Fitting a helical minibinder to a bacterial HPr domain

The surface that the binder covers on its target, a bacterial HPr domain-containing protein, is built from helices and their neighbouring loops. It offers nonpolar leucines and alanines, several glutamines, and charged side chains of both signs.

The target sequence is: MVEKEIWVENRLGLHARPAAQVAQLAQKFDGDIILEKDGARVNARDLLALLALDCPQGTRLVLRAIGPQAQEAAAAIFSLFARKFGEK

The binder is a helical miniprotein of 92 residues, which starts as: SRREIIKRALSEFKKLLDEAIENSRKGGNGAFAGFTKEDYEEVLADFRDVVELVLELDEGLSEEELEKLLERVARRLVEVVARFAERRARRQ

A model of the two together, with the target as the first chain:
């Protein structure tokens, strides 16, 4: 299992476009990929669950990846957040 | 057809966003006070990108299921945008 803190740094937060990008990226890896905000856990492949998480700019999340590709999946998703989903 | 699904989803999102902006004005809370024309157009463009991404992800869904999914995404995005705008107004 890989566990990392990540932050939502883009101006508009984890709105529909970033959430779709996370879901699309997460589907490329086997295993479980979980995002957690304040104890609420969601499957990173579930677009509607991601939107329900309500993550404005500045939100702290915990990323958990489980399975044979956990390191690769965690690195990819961490990088996506770090690049602000290609947004300001 | 996929083109028609895209058109309806975009139309529904615009309607929901316009209603949220109008309701904010009537409620007097000023949630969208700093919301520029450029912000409005950017949100519409972002939703269009989302629709295209969702259509690429859901090869196994019927058109009806896909429309329902896109409608739920549209409603959720309007709620998120409204909360973002409201938080910005309060930081004034």
């Amino acid at each position: 299992m890989v566990e990392k803190e990540i932050w939502v740094e883009n101006r508009l937060g984890l709105h529909a476009r970033p959430a779709a990008q996370v879901a699309q990226l997460a589907q490329k890896f086997d295993g479980d990929i979980i995002l957690e905000k304040d104890g609420a856990r969601v499957n990173a492949r579930d677009l509607l669950a991601l939107l329900a998480l309500d993550c404005p700019q500045g939100t702290r999340l915990v990323l958990r990846a489980i399975g044979p590709q956990a390191q690769e999946a965690a690195a990819a998703i961490f990088s996506l957040f770090a690049r602000k989903f290609g947004e300001k | 057809s996929r083109r028609e699904i895209i058109k309806r989803a975009l139309s529904e999102f615009k309607k929901l966003l316009d209603e949220a902006i109008e309701n904010s004005r009537k409620g007097g809370n000023g949630a969208f006070a700093g919301f520029t024309k450029e912000d409005y157009e950017e949100v519409l463009a972002d939703f269009r990108d989302v629709v295209e991404l969702v259509l690429e992800l859901d090869e196994g869904l019927s058109e009806e299921e896909l429309e329902k999914l896109l409608e739920r995404v549209a409603r959720r995005l309007v709620e998120v945008v409204a909360r973002f705008a409201e938080r910005r107004a309060r930081r004034q």

All the complexes discussed here are computed models, so every structure and binding outcome is a prediction rather than a measurement. Each variant carries one or more swaps made on the incumbent, the best design so far. The first incumbent is the starting design, which the model cannot place reliably on the target.

We begin with p.Leu53Trp + p.Leu57Ile + p.Arg72Lys, two swaps in the binder's second helix and one in its third. Without a reliable starting pose, the old residues have no assignable contacts. With these swaps applied, predicted binding to the target is reduced. The variant's placement is also uncertain, so contacts cannot explain the loss.

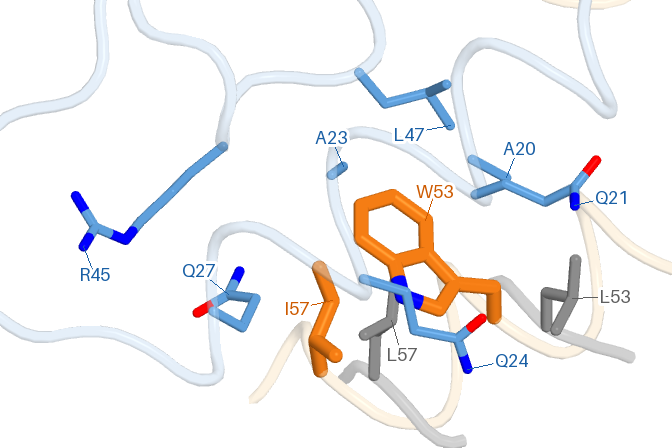
Binder swaps p.Leu53Trp + p.Leu57Ile near target Ala20, Gln24 and Gln27, with old side chains gray, new ones orange and target residues blue. Dashes in these pictures mark polar contacts in a single prediction; the description keeps to bonds found in a majority of the models.

Again from the starting design, p.Leu57Gln + p.Arg76Ile makes a second-helix position polar and removes a charge from the third helix. Neither old residue has known partners. The model suggests that the pair leaves affinity lower than before. No dependable pose emerges to tell us why, and the swaps are dropped.

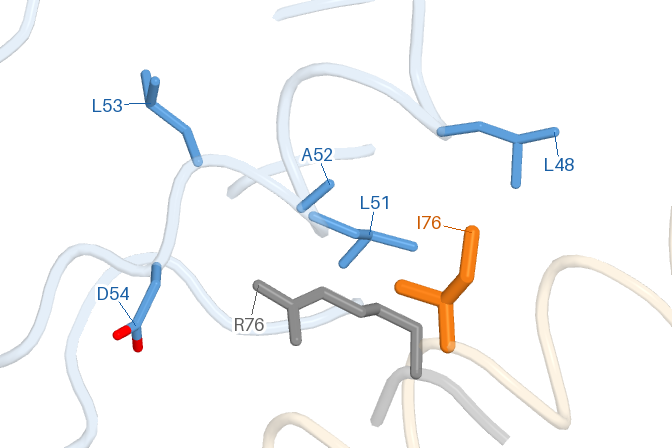
Binder swap p.Arg76Ile with target Leu48, Leu51 and Asp54.

The variant p.Glu42Ile + p.Asp46Glu + p.Phe84Tyr alters two acidic residues of the second helix and adds a hydroxyl to a ring in the third, all with undefined contacts. According to the prediction, it makes the binder worse at holding the target. The complex is still too uncertain to interpret, and the starting design stays.

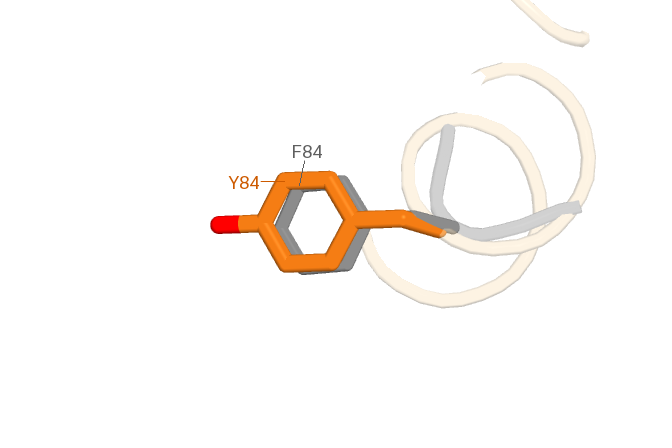
Binder swap p.Phe84Tyr, with the old binder laid onto the new pose and no target residue near enough to draw.

In p.Leu53Ile + p.Leu69Tyr, a second-helix leucine becomes its beta-branched isomer and a third-helix leucine becomes aromatic. Neither has established contacts beforehand. Predicted binding strength is higher than for the incumbent. The binder now has a credible pose, in which its Ile53 rests against target Ala20 and Gln24 and its Tyr69 against target Leu48. Giving each helix a foothold may be what settles it, although we cannot divide the credit. Both swaps are carried forward.

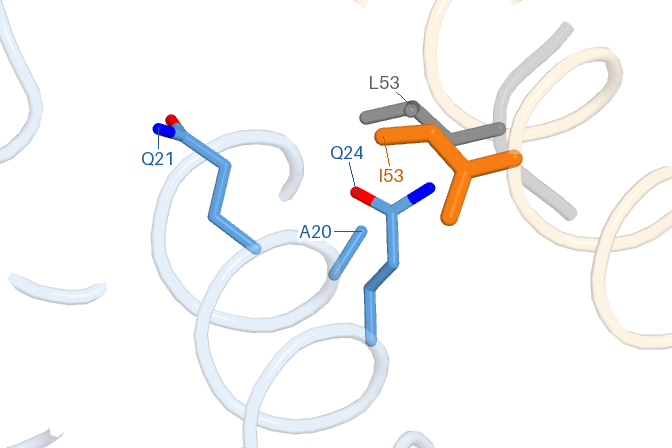
Binder swap p.Leu53Ile with target Ala20, Gln21 and Gln24.

Now consider p.Arg76Tyr. In the incumbent, this third-helix arginine lies against target Leu48 and Leu51 and donates a hydrogen bond to the Leu48 backbone. Here the swap lowers predicted binding. The pose becomes uncertain again. One plausible reading is that a rigid ring fits poorly where a flexible arginine can bend around the target's leucines. The swap is discarded.

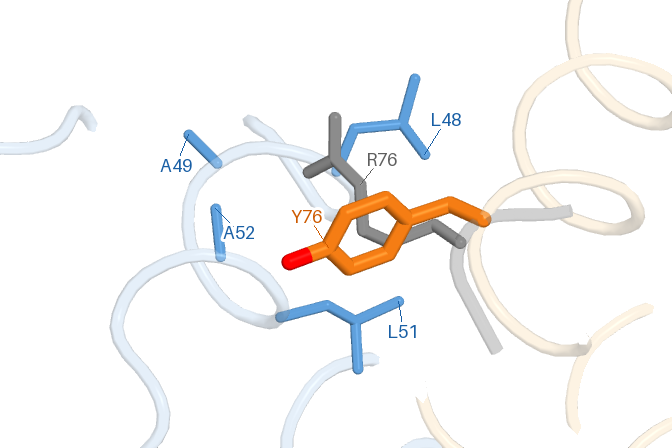
Binder swap p.Arg76Tyr with target Leu48, Ala49, Leu51 and Ala52.

Further along that helix, p.Arg87Met replaces an arginine that forms a salt bridge with target Asp54. With this swap applied, binding is expected to be greatly reduced. The model no longer settles on a placement. Methionine is long but uncharged, so the likely cause is the missing charge pair. Arg87 stays in the binder.

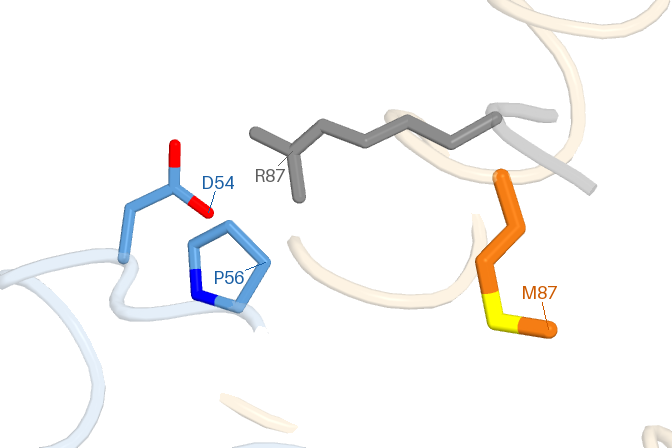
Binder swap p.Arg87Met, laid onto the earlier design's pose, with target Asp54 and Pro56.

The variant p.Glu56Val + p.Leu57Gln + p.Arg83Met changes three interface residues. Binder Glu56 hydrogen-bonds to target Gln24, binder Leu57 lies against target Gln24 and Gln27, and binder Arg83 pairs with target Asp54. The model suggests that affinity ends up lower than before. The binder has no trustworthy pose, and lost polar bonds or lost packing could each be responsible. The incumbent stands.

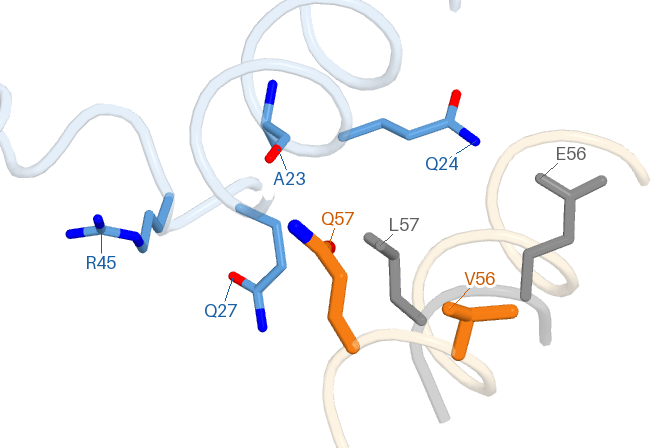
Binder swaps p.Glu56Val + p.Leu57Gln with target Ala23, Gln24 and Gln27.

Both swaps in p.Lys14Arg + p.Glu56Asp preserve charge. Binder Lys14, in the first helix, has no lasting contact with the target, while Glu56 bonds to target Gln24. According to the prediction, the binder is about as good at holding the target as before. Neither new residue keeps a contact, the aspartate probably being too short, which suggests that this hydrogen bond contributes little. The incumbent is retained.

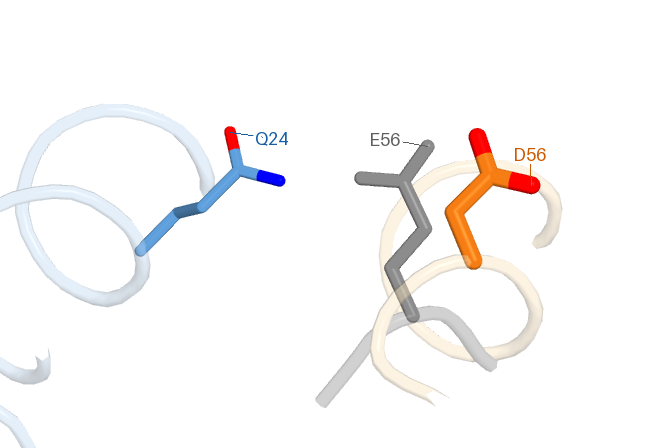
Binder swap p.Glu56Asp with target Gln24.

Next, p.Leu57Met changes only the second-helix leucine that lies against target Gln24 and Gln27. Computed binding strength for this variant is higher than for the incumbent. Methionine touches the same glutamines, so no new partner accounts for the gain. Its unbranched, flexible chain may simply follow their surface more closely. This variant becomes the incumbent.

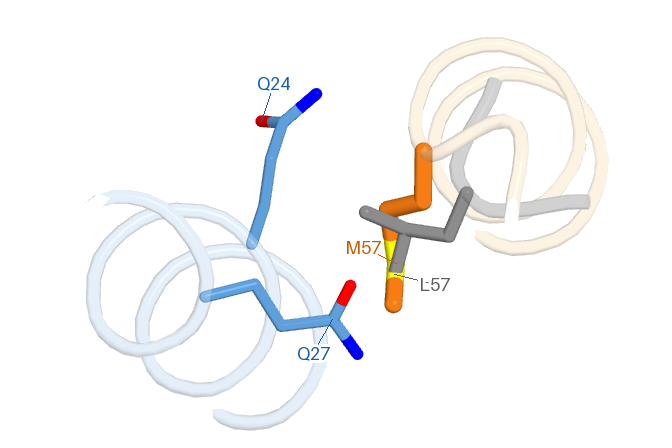
Binder swap p.Leu57Met with target Gln24 and Gln27.

In the third helix, p.Val73Glu + p.Arg87Tyr replaces a valine nestled against target Leu47 and Leu48, along with the arginine paired with target Asp54. Here the swaps lower predicted binding sharply. No reliable pose remains. Burying a carboxylate among leucines is generally costly, but replacing binder Arg87 has already caused a large drop by itself, so the glutamate's share is unknown. Neither swap is kept.

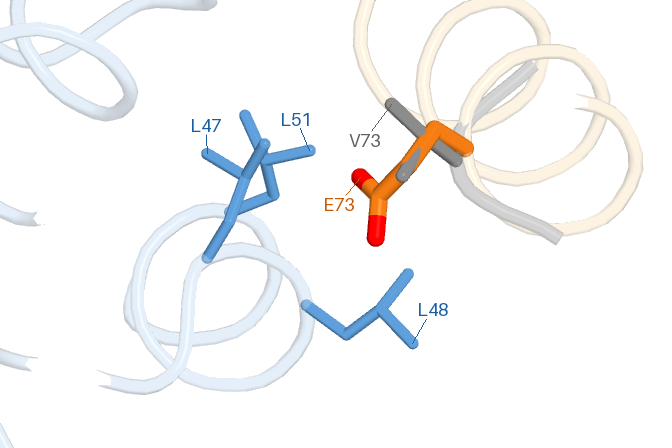
Binder swap p.Val73Glu, laid onto the earlier design's pose, with target Leu47, Leu48 and Leu51.

The single swap p.Arg72Phe puts a ring in place of a third-helix arginine that leans on target Leu48. With it applied, modelled binding is greatly reduced. The phenylalanine only grazes Leu48. Arginine's flexible hydrocarbon stem may reach that leucine better, though this contact change hardly explains so large a loss. A more hydrophobic residue does not automatically suit a hydrophobic neighbour, and the arginine stays.

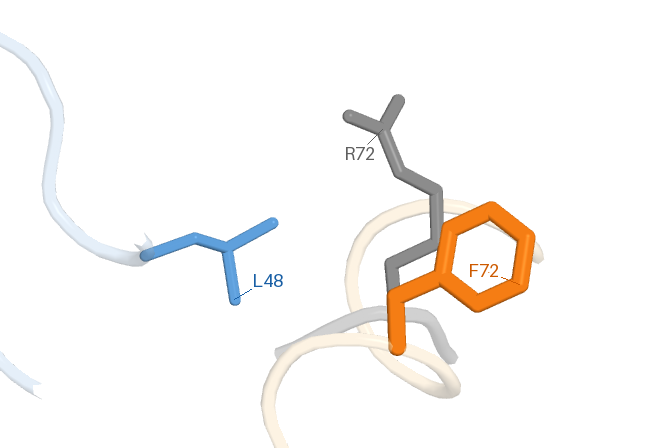
Binder swap p.Arg72Phe with target Leu48.

The variant p.Arg76Ala + p.Ala82Tyr + p.Phe84Gln also lies in the third helix. Binder Arg76 touches target Leu48 and Leu51 and bonds to the Leu48 backbone, whereas Ala82 and Phe84 have no persistent partners. The model suggests that these swaps leave affinity higher than before. Binder Ala76 sits against target Leu51, Gln84 hydrogen-bonds to the backbone of target Leu12, and Tyr82 finds no regular partner. Elsewhere, binder Val80 now meets target His15, and binder Arg83 bonds to the backbone of target Leu51 and presses against Asp54. A small residue at binder position 76 may let the helix settle closer, which would fit the poorer variants with tyrosine or isoleucine there. No swap is isolated, however, and all three go forward.

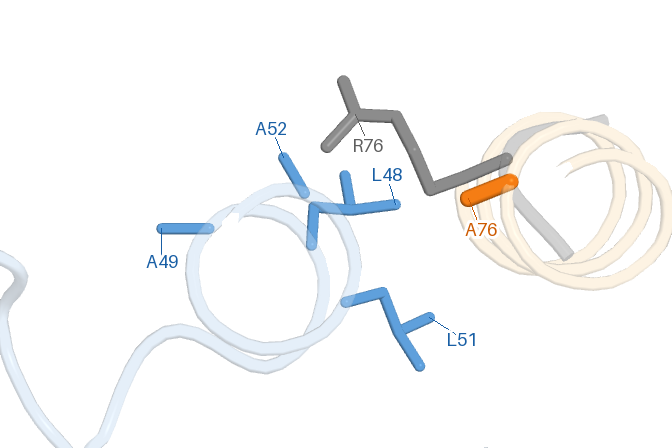
Binder swap p.Arg76Ala with target Leu48, Ala49, Leu51 and Ala52.

With p.Asp18Asn + p.Leu61Trp we move to the binder's first helix and a loop, where neither old residue consistently touches the target. According to the prediction, the binder is essentially no better or worse at holding the target. The new residues also stay out of the interface, which probably explains the indifference. They are not adopted.

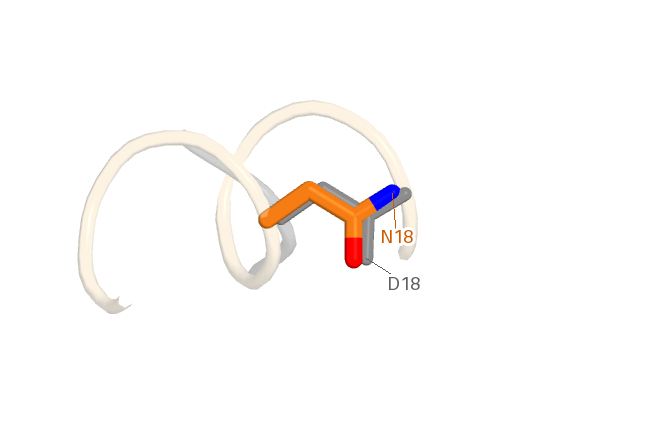
Binder swap p.Asp18Asn, with no target residue near enough to draw.

The variant p.Lys37Pro + p.Leu77Ala replaces a second-helix lysine that has no stable target contact and a third-helix leucine that rests on target Ala16. Predicted binding strength is far higher than for the incumbent. Binder Pro37 remains out of contact, Ala77 only brushes target Ala16 and Leu51, and binder Asp46 gains packing against target Arg17. Trimming the leucine may allow a closer approach, while proline near the start of a helix may steady the fold. The two possibilities cannot be separated here, and both swaps are kept.

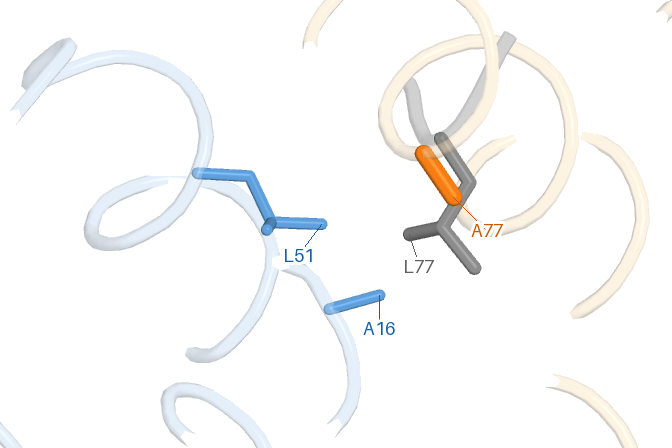
Binder swap p.Leu77Ala with target Ala16 and Leu51.

Now take p.Asp49Ile + p.Met57Lys + p.Gln84Phe. In the incumbent, Asp49 lies against target Arg17, Met57 against target Ala23, Gln24 and Gln27, and Gln84 now against target Pro56. Here the swaps lower predicted binding. Binder Ile49 still touches Arg17, and Phe84 spreads over the target loops at Leu12 to His15, Cys55 and Pro56. Binder Lys57, however, keeps only target Gln27, and binder Glu59 loses its hydrogen bond to that residue. These losses, or the removal of a negative charge beside the target's arginine, may outweigh the ring's wider contact. The variant is set aside.

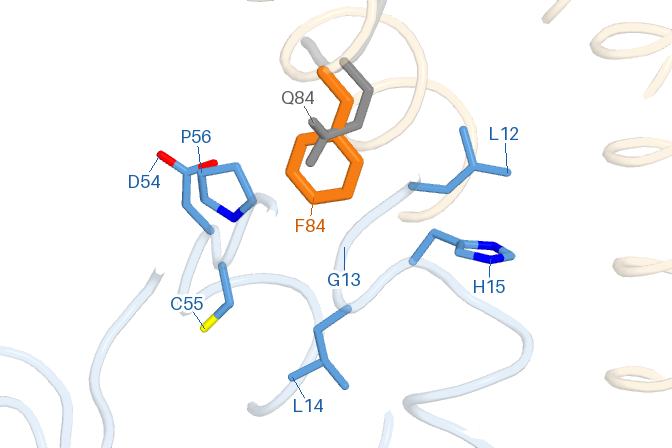
Binder swap p.Gln84Phe with target Leu12, His15, Cys55 and Pro56.

In p.Tyr69Ile + p.Val80Ile + p.Arg87Asn, all on the third helix, the old tyrosine touches target Leu48 and the valine touches target His15 and Leu51. The arginine pairs with target Asp54 and lies on Pro56. With these swaps applied, binding is expected to be reduced. Binder Ile80 keeps the valine's partners, but Ile69 and Asn87 no longer engage the target. Those two losses are the likely cause, and the incumbent stands.

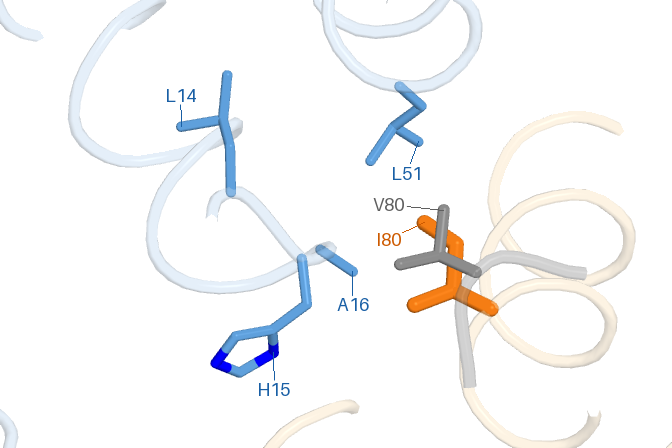
Binder swap p.Val80Ile with target Leu14, His15, Ala16 and Leu51.

The best design overall is therefore the one completed by p.Lys37Pro + p.Leu77Ala, which also carries p.Leu53Ile + p.Leu57Met + p.Leu69Tyr + p.Arg76Ala + p.Ala82Tyr + p.Phe84Gln. It is predicted to bind far better than the starting design, and its interface is modelled with confidence.

Its sequence is: SRREIIKRALSEFKKLLDEAIENSRKGGNGAFAGFTPEDYEEVLADFRDVVEIVLEMDEGLSEEELEKYLERVARAAVEVVYRQAERRARRQ

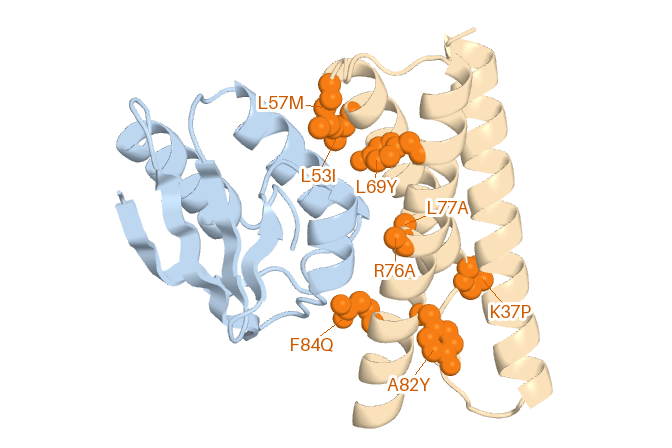
The whole final complex, with the target pale blue, the binder pale orange and side chains that differ from the start as orange spheres.

What does this target want from a binder? The predictions favor two helices that share the interface. On the binder's second helix, Val50, Ile53 and Met57 supply medium-sized nonpolar side chains for the target helix running from Ala16 to Gln27, with methionine preferred over leucine at 57. Binder Asp46 forms a salt bridge with target Arg17, and Asp49 packs alongside. The hydrogen bond from binder Glu56 appears dispensable.

On the third helix, the predictions favor Tyr69, Arg72 and Val73 around target Leu48, Val80 against target His15 and Leu51, and a positively charged Arg87 reaching target Asp54. Alanines at binder positions 76 and 77 and glutamine at 84 belong to the favored pattern too, although each arrives together with other swaps.

The clearest things to avoid are removing the charge at binder position 87 and placing an aromatic ring at 72 or 76. Polar or charged residues at 57 and 73 are also suspect, on the weaker evidence of combined swaps. Overall, the predictions favor side chains sized to the surface they meet, and added bulk or a longer roll of contacts is no guarantee of stronger predicted binding.